Fitting an antibody to a cyclophilin-like domain

A surface built largely from strands poses a mixed chemical problem. Here aliphatic side chains, aromatic rings, small hydroxyls and charges of both signs lie close together, and a binder must cover the oily parts while leaving the polar groups with partners or water. The target is a cyclophilin-like domain-containing protein from the Terrabacteria group, and the binder is an antibody Fv.

Target sequence: MKLYINDTLVPVIWEDNASTRSLMEDVSEGDMVISMSRYGGNEQVGSLRKQYRSNDKQMTTHNGDIVLYNSNNLVVFYGSNSWAYTKLGKIDLPEQEVTDLLSNEDVIITIKK

Starting binder: VH: QVQLQESGPGLVKPSETLSLTCTVSGFSVSDDTWHWVRQAPGKGLEWLGVIFPDGYTKYNTPFTSRLTISVDTSKNQFSLKLSSVTAADTAVYYCAREYLNALDHWGQGTLVTVSS VL: EIVLTQSPDFQSVTPKEKVTITCRASQSVYYLLHWYQQKPDQSPKLLIKHATSLESGIPSRFSGSGSGTDFTLTINSLEAEDAATYYCQQNLRFRFTFGQGTKLEIK

Here is the predicted structure of the unmutated complex.
């Protein structure tokens, strides 16, 4: 799966789990577009079109982490939080580049095959 | 069964603050995203703003200086305050829940008239 | 700001007719467009989400199509109870806007 922040392709190391497989199935049928909002100064959050299979575990997130929250929200971090999430992947860029992509405006995330 | 109900004064004097409360039943106000939308008599729908589960808010640009949306989790309510009202703020005010990007549940609406 | 322009503003319709309403966005909103019905003196009711997905409990005579900037709501075989005002709405970047509305009346 390819992830775009606005129109910028970013490298992602994806987890291999039931959640990411379900996302890949849907992306095979068409691009996934998520309207994101900056949230708490540490992350962007966007609602998904449906509920996805999740396996929430208590964790501390870090810059670049991509998680599923409450089965129906995509969350991408440029800071840190501790909560129950399902890990989806991590952006493979230096922390300042992740922060520059996510901290200046509400973004649109597109996930493509 | 999910139900949203707006409440507050139906008449507000110009320059004062319009204050409304939405009482939520069937959901926890802390679990979802909540919106205020208004409709002037004979006109279309106008989005006012949103409050997220953790209390973060976003407001429509014309209202950023006058609008406050807040949540009271102990009463399962969220609220709207619109300061410095004029006759142009006369409208039916709706509260609504956002789920999966759309406003799937709406309150009954309450008419607020701004008049001397 | 993303402006949604509906057409027509008003239409007088006969039961059993097929009715189409269009919504045009000033810039691409992808599939992040939703349709609502508002009957006189009632709250808006969600009909269609994400351009094409029929909301649970909505009659199958309603359908939506389009993506990007051009969207259509179709009522196949209109019923008298469908007399209402219809709004499109977009939520790109959490800057919600509504179209101006399309009023359908029964002849």
């Amino acid at each position: 799966m390819k992830l775009y922040i606005n129109d910028t392709l970013v490298p992602v190391i994806w987890e291999d789990n039931a959640s990411t497989r379900s996302l890949m199935e849907d992306v095979s049928e068409g691009d996934m577009v998520i309207s994101m909002s900056r949230y708490g100064g540490n992350e962007q959050v966007g609602s998904l079109r449906k509920q996805y299979r999740s396996n929430d575990k208590q964790m501390t997130t870090h810059n670049g982490d991509i998680v599923l929250y409450n089965s129906n929200n995509l969350v991408v971090f440029y800071g840190s939080n501790s909560w129950a999430y399902t890990k989806l992947g991590k952006i493979d860029l230096p922390e300042q580049e992740v922060t520059d992509l996510l901290s200046n405006e509400d973004v649109i995330i597109t996930i493509k095959k | 069964q999910v139900q949203l109900q707006e409440s507050g004064p139906g008449l507000v004097k110009p320059s004062e603050t319009l204050s409304l409360t939405c009482t939520v039943s069937g959901f926890s106000v802390s679990d979802d995203t909540w919106h205020w939308v208004r409709q002037a008599p004979g006109k279309g729908l106008e989005w006012l703003g949103v409050i997220f589960p953790d209390g973060y808010t976003k407001y429509n640009t014309p209202f950023t200086s006058r609008l406050t949306i807040s949540v009271d989790t102990s009463k399962n309510q969220f609220s709207l305050k619109l300061s410095s009202v004029t006759a142009a703020d006369t409208a039916v005010y709706y509260c609504a829940r956002e789920y999966l990007n759309a406003l799937d549940h709406w309150g009954q609406g309450t008419l607020v008239t701004v008049s001397s | 700001e993303i402006v949604l322009t509906q057409s027509p503003d008003f239409q007088s319709v006969t039961p059993k007719e097929k009715v189409t309403i269009t919504c045009r966005a000033s810039q691409s909103v992808y599939y992040l467009l939703h349709w609502y019905q508002q009957k006189p003196d009632q709250s808006p009711k969600l009909l269609i989400k994400h351009a094409t997905s029929l909301e649970s409990g909505i009659p199958s005579r309603f359908s939506g199509s389009g993506s990007g900037t051009d969207f259509t709501l179709t009522i196949n075989s209109l019923e008298a109870e469908d007399a209402a005002t219809y709004y499109c709405q977009q939520n790109l970047r959490f800057r919600f806007t509504f179209g101006q509305g399309t009023k359908l009346e029964i002849k």

All structures and outcomes here come from computation, and none is measured. Binder residues are marked heavy or light, and numbering runs sequentially along each chain. Each trial is compared with the baseline, the best design so far.

Q: What effect does light Y30->F/light L32->H have on affinity?

A: Predicted affinity decreases sharply, so the baseline stays. Light Y30 rests against target V33, while light L32 only grazes target V33 and S35. The variant cannot be placed reliably on the target, so its contacts cannot show which mutation is responsible.

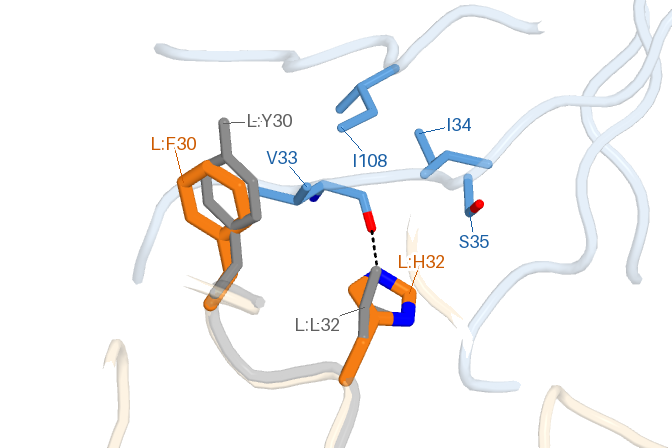
Light L32->H/light Y30->F is shown with old side chains in gray, new ones in orange, and target V33, I34, S35 and I108 in blue. Here and below, any dashes link polar atoms that lie close in one sampled model; the text goes by what most predictions agree on, which may be fewer bonds.

Q: With heavy Y56->W/light Y30->F, does the binder hold the target more firmly?

A: No, it is predicted to hold about as firmly as before, and neither mutation is kept. Heavy W56 still lies against target Y39 and adds a hydrogen bond to the target R38 backbone. Light F30 still covers target V33. The light Y30 hydroxyl seems dispensable, which casts suspicion on light H32 in the previous trial.

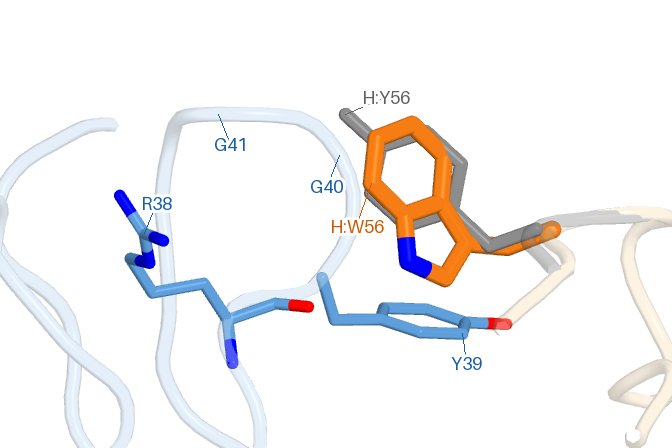
Heavy Y56->W is shown beside target R38, Y39, G40 and G41.

Q: Can heavy L100->Q/light Y30->I/light R93->H be regarded as beneficial?

A: No, it is predicted to be highly detrimental and is set aside. In the baseline, heavy L100 lies along target R49 and K50, and light Y30 meets target V33. Light R93 touches target I108 and hydrogen bonds to target N6, S35 and the D106 backbone. No dependable bound structure emerges, and the blame cannot be divided.

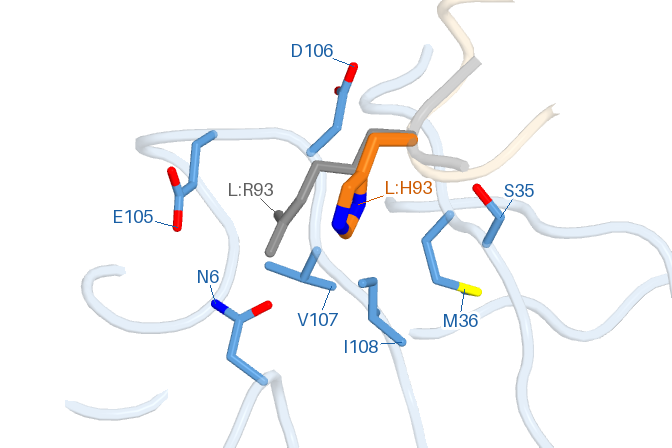
Light R93->H is overlaid on the earlier design's pose, near target N6, S35, D106 and I108.

Q: If the baseline acquires heavy Y99->F/heavy L100->N, which way does binding move?

A: Far downward in the prediction, so the baseline stands. Heavy F99 gives up a faint contact with target Q51. Heavy N100 hydrogen bonds to target N72 but abandons target R49 and K50, and contacts around target Y39 shift. Leucine may suit the hydrocarbon stems of those basic residues better than a short amide does, though neither mutation is tested alone.

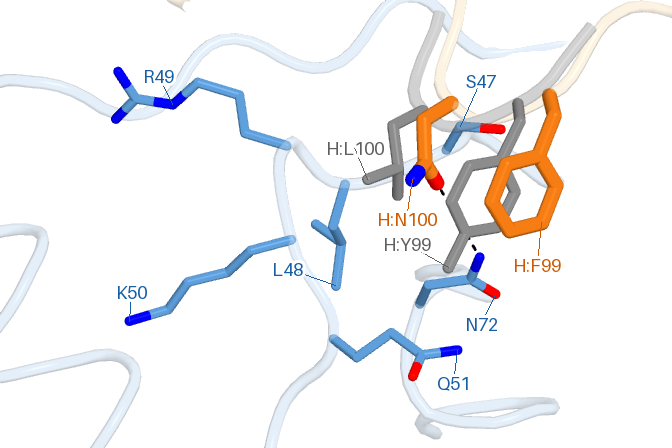
Heavy L100->N/heavy Y99->F appears with target R49, K50, Q51 and N72.

Q: Does light S53->K/light R93->H leave affinity intact?

A: No, computed affinity drops steeply, and the pair is discarded. The variant's placement is uncertain. Light S53 sits at the edge of target R49, where lysine could bring like charges together. Light H93 also appears in a second poor variant, so either mutation could contribute.

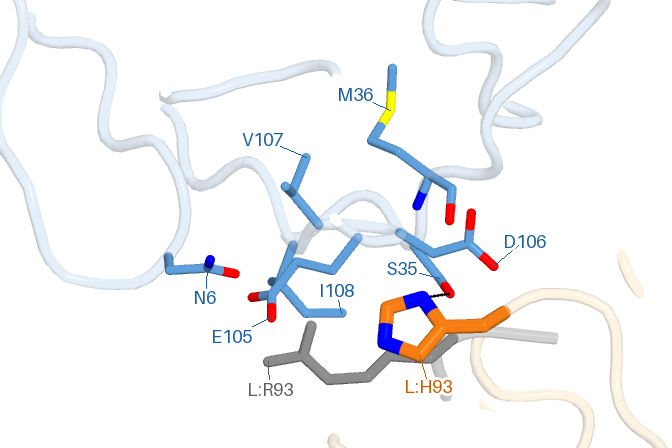
Light R93->H is drawn among target N6, S35, D106 and I108.

Q: How does light Y31->F compare with the baseline in affinity?

A: It is predicted to fall far short and is not kept. Light Y31 nestles against target V33 and R49 and hydrogen bonds to the V33 backbone. Phenylalanine lacks only the hydroxyl, yet the variant finds no convincing binding position. That hydroxyl probably anchors the ring to the strand.

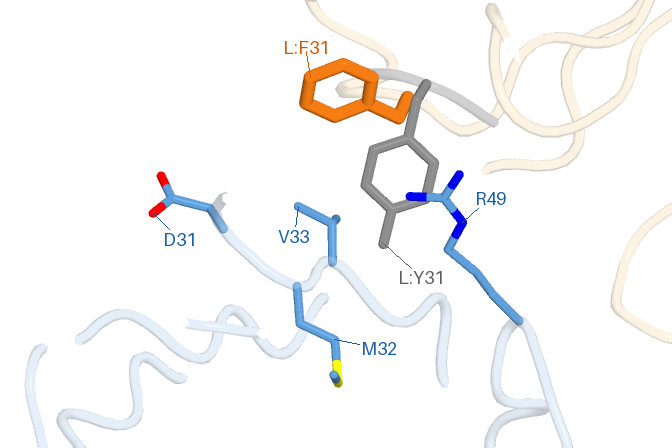
Light Y31->F is shown with target D31, M32, V33 and R49.

Q: What does heavy N101->L do to affinity?

A: Modelled affinity decreases greatly, so asparagine stays. Heavy N101 sits against target S47, whereas the leucine variant yields no trustworthy complex. A bulkier, nonpolar side chain plausibly fits badly beside this small polar residue.

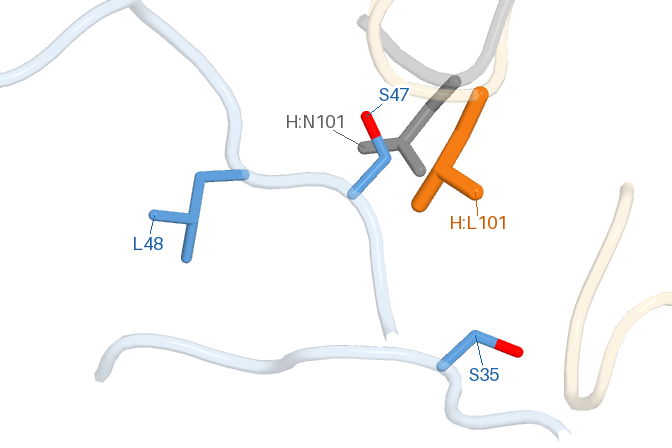
Heavy N101->L is superimposed on the earlier design's pose, beside target S35, S47 and L48.

Q: Does light L92->V/light R93->N give a firmer hold?

A: No, the predicted hold is about the same, and the baseline is unchanged. Light V92 largely withdraws from target I108. Light N93 loses the hydrogen bonds to target N6 and D106, but rests on D106 and still bonds through its own backbone to target S35. Arginine therefore seems optional, and any harm from histidine may come from its ring shape.

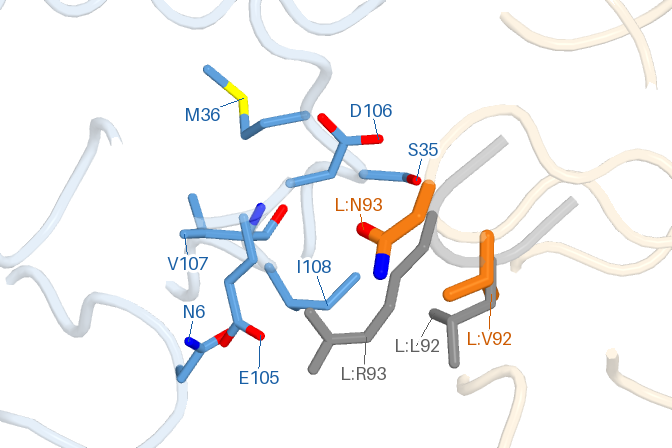
Light R93->N/light L92->V appears beside target N6, S35, D106 and I108.

Q: Is light F94->K beneficial for engaging the target?

A: Yes, it is predicted to be beneficial, and it enters the baseline. Light F94 presses on target M36 and S37, whereas light K94 only brushes target S35, S37 and S47. Target Y39 also loses a hydrogen bond from heavy D54 and packing from heavy Y56. These contacts do not explain the gain, although a flexible polar residue may suit a serine-rich patch better than a phenyl ring.

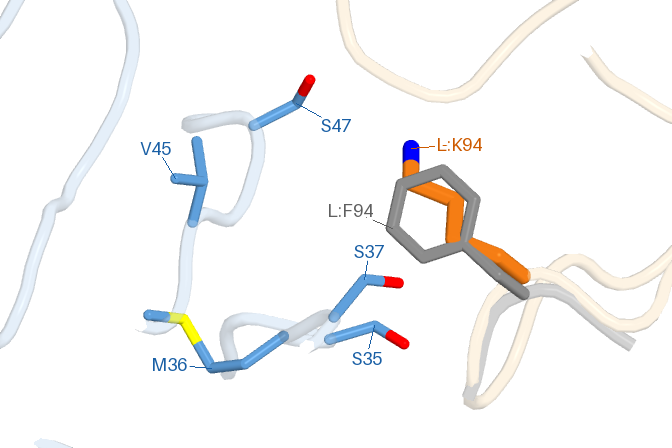
Light F94->K is shown with target S35, M36, S37 and S47.

Q: Where does binding move if the baseline takes on light L32->S/light K94->N?

A: Steeply downward, by prediction, so both mutations are dropped. Light L32 and K94 make only glancing contacts around target S35, yet replacing them leaves no credible docked structure. They may help shape the binder's loops, but the contacts do not settle this.

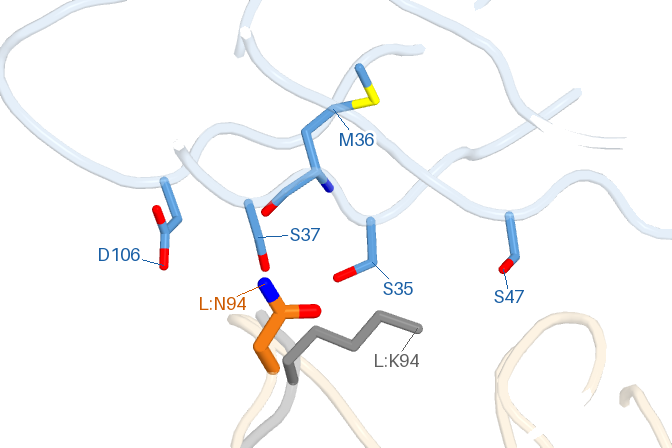
Light K94->N is laid onto the earlier design's pose, near target S35, S37, S47 and D106.

Q: Does affinity stay intact with light Y30->A/light R93->Y?

A: No, predicted affinity drops, and the baseline holds. Light A30 still touches target V33 but loses tyrosine's reach to target I108. Light Y93 retains contact with I108 and its backbone bond to target S35, but loses the bond to the target D106 backbone. Either loss could matter.

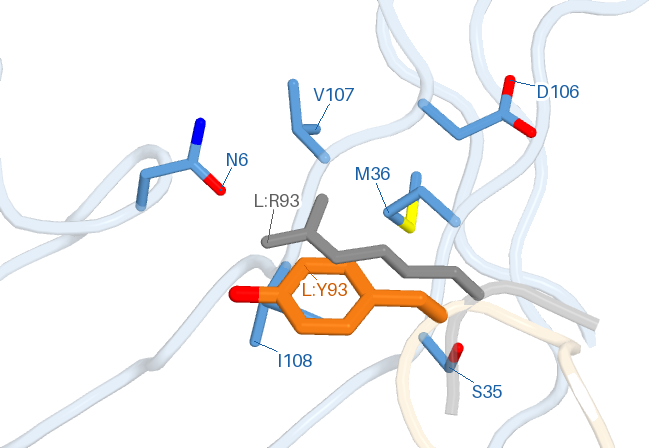
Light R93->Y is drawn with target N6, S35, D106 and I108.

Q: How does heavy P53->Y/light S53->E measure up to the baseline?

A: It outperforms the baseline in predicted affinity, and both mutations carry forward. Heavy P53 hardly reaches target Y39, whereas heavy Y53 lies against target Y69. Light E53 turns a marginal contact with target R49 into a salt bridge. Aromatic packing and charge pairing are both reasonable explanations, and this trial cannot separate them.

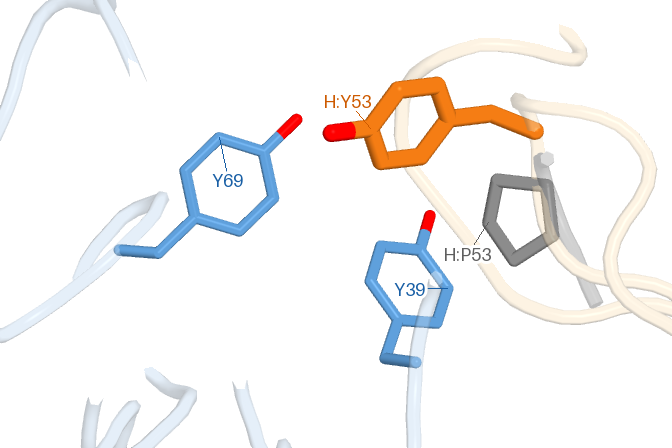
Heavy P53->Y appears with target Y39 and Y69.

Q: What is the effect of heavy D54->P/light L32->H on affinity?

A: Computed affinity decreases sharply, and neither mutation is adopted. Heavy P54 stays against target Y39 but loses aspartate's hydrogen bond to it. Light H32 gains a bond to the target V33 backbone, while the backbones of light N91 and K94 lose theirs to target S35, and heavy Y99 loses its bond to target Q51. Light H32 is again suspect, perhaps for displacing its neighbours, though proline may also contribute.

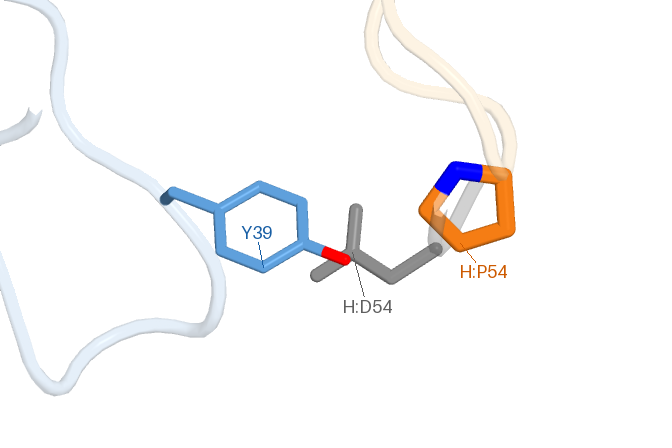
Heavy D54->P is shown next to target Y39.

Q: With heavy T33->S/heavy Y53->P/heavy D54->F, is the target held more firmly?

A: Yes, more firmly in the model, and this variant becomes the baseline. Heavy F54 trades the hydrogen bond to target Y39 for packing across target Y39, Y69 and W83. The restored heavy P53 also reaches Y69, so that contact does not require tyrosine. Heavy position 33 has no persistent target contact before or after. Elsewhere, heavy Y56 shifts from target R38 to G40, and light K94 settles against target S35. Filling the aromatic cluster is a plausible reason for the gain, but no mutation is isolated.

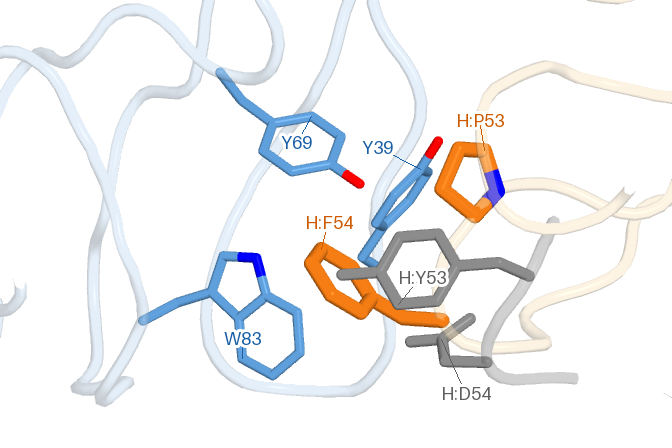
Heavy D54->F/heavy Y53->P is drawn with target Y39, Y69 and W83.

Q: Can heavy S30->F be counted as beneficial?

A: No, it is predicted to be inconsequential and is left out. Heavy S30 skims target Y69, while heavy F30 leans on target W83. The added aromatic contact brings no evident benefit, for reasons the contacts do not reveal.

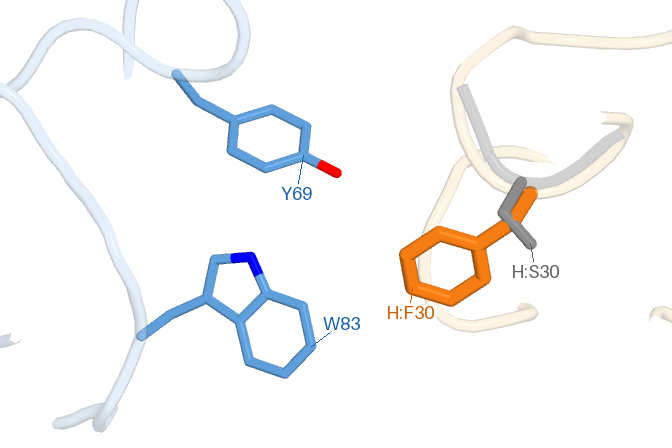
Heavy S30->F appears beside target Y69 and W83.

The best design overall carries heavy T33->S/heavy D54->F/light S53->E/light F94->K. It is predicted to bind far better than the start, and its interface is modelled with confidence.

Final binder: VH: QVQLQESGPGLVKPSETLSLTCTVSGFSVSDDSWHWVRQAPGKGLEWLGVIFPFGYTKYNTPFTSRLTISVDTSKNQFSLKLSSVTAADTAVYYCAREYLNALDHWGQGTLVTVSS VL: EIVLTQSPDFQSVTPKEKVTITCRASQSVYYLLHWYQQKPDQSPKLLIKHATELESGIPSRFSGSGSGTDFTLTINSLEAEDAATYYCQQNLRKRFTFGQGTKLEIK

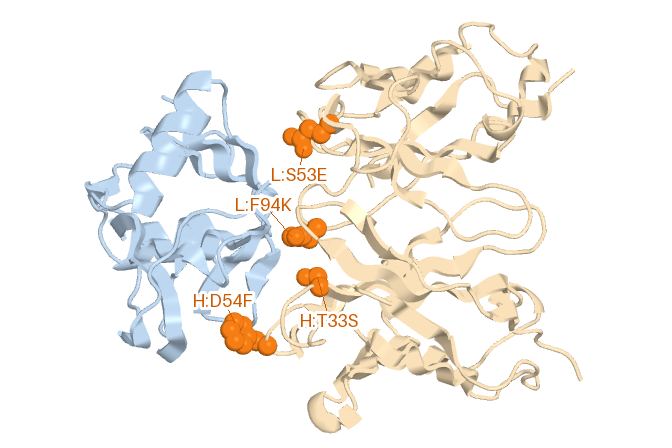
The whole final complex shows the target in pale blue and the binder in pale orange, with side chains that differ from the start as orange spheres.

On the heavy chain, the predictions favor rings against the target's aromatic cluster, with heavy F52, P53, F54 and Y56 together covering target Y39, Y69 and W83. They also favor aliphatic heavy L100 along target R49 and K50, the heavy Y99 hydroxyl near target Q51, and small polar heavy N101 at target S47. Opposite charges pair heavy K58 with target D106 and light E53 with target R49, though neither pairing is tested alone.

On the light chain, the clearest preferences are tyrosine at 31, bonded to the target V33 backbone, and lysine over phenylalanine at 94. The backbones of light N91, R93 and K94 hold target S35, and light 93 appears to accept arginine or asparagine. The predictions argue against removing the light Y31 hydroxyl or placing leucine at heavy 101. With less certainty, because these mutations come in combinations, they also disfavor polar replacements for light L32 or heavy L100, and rings at light 93.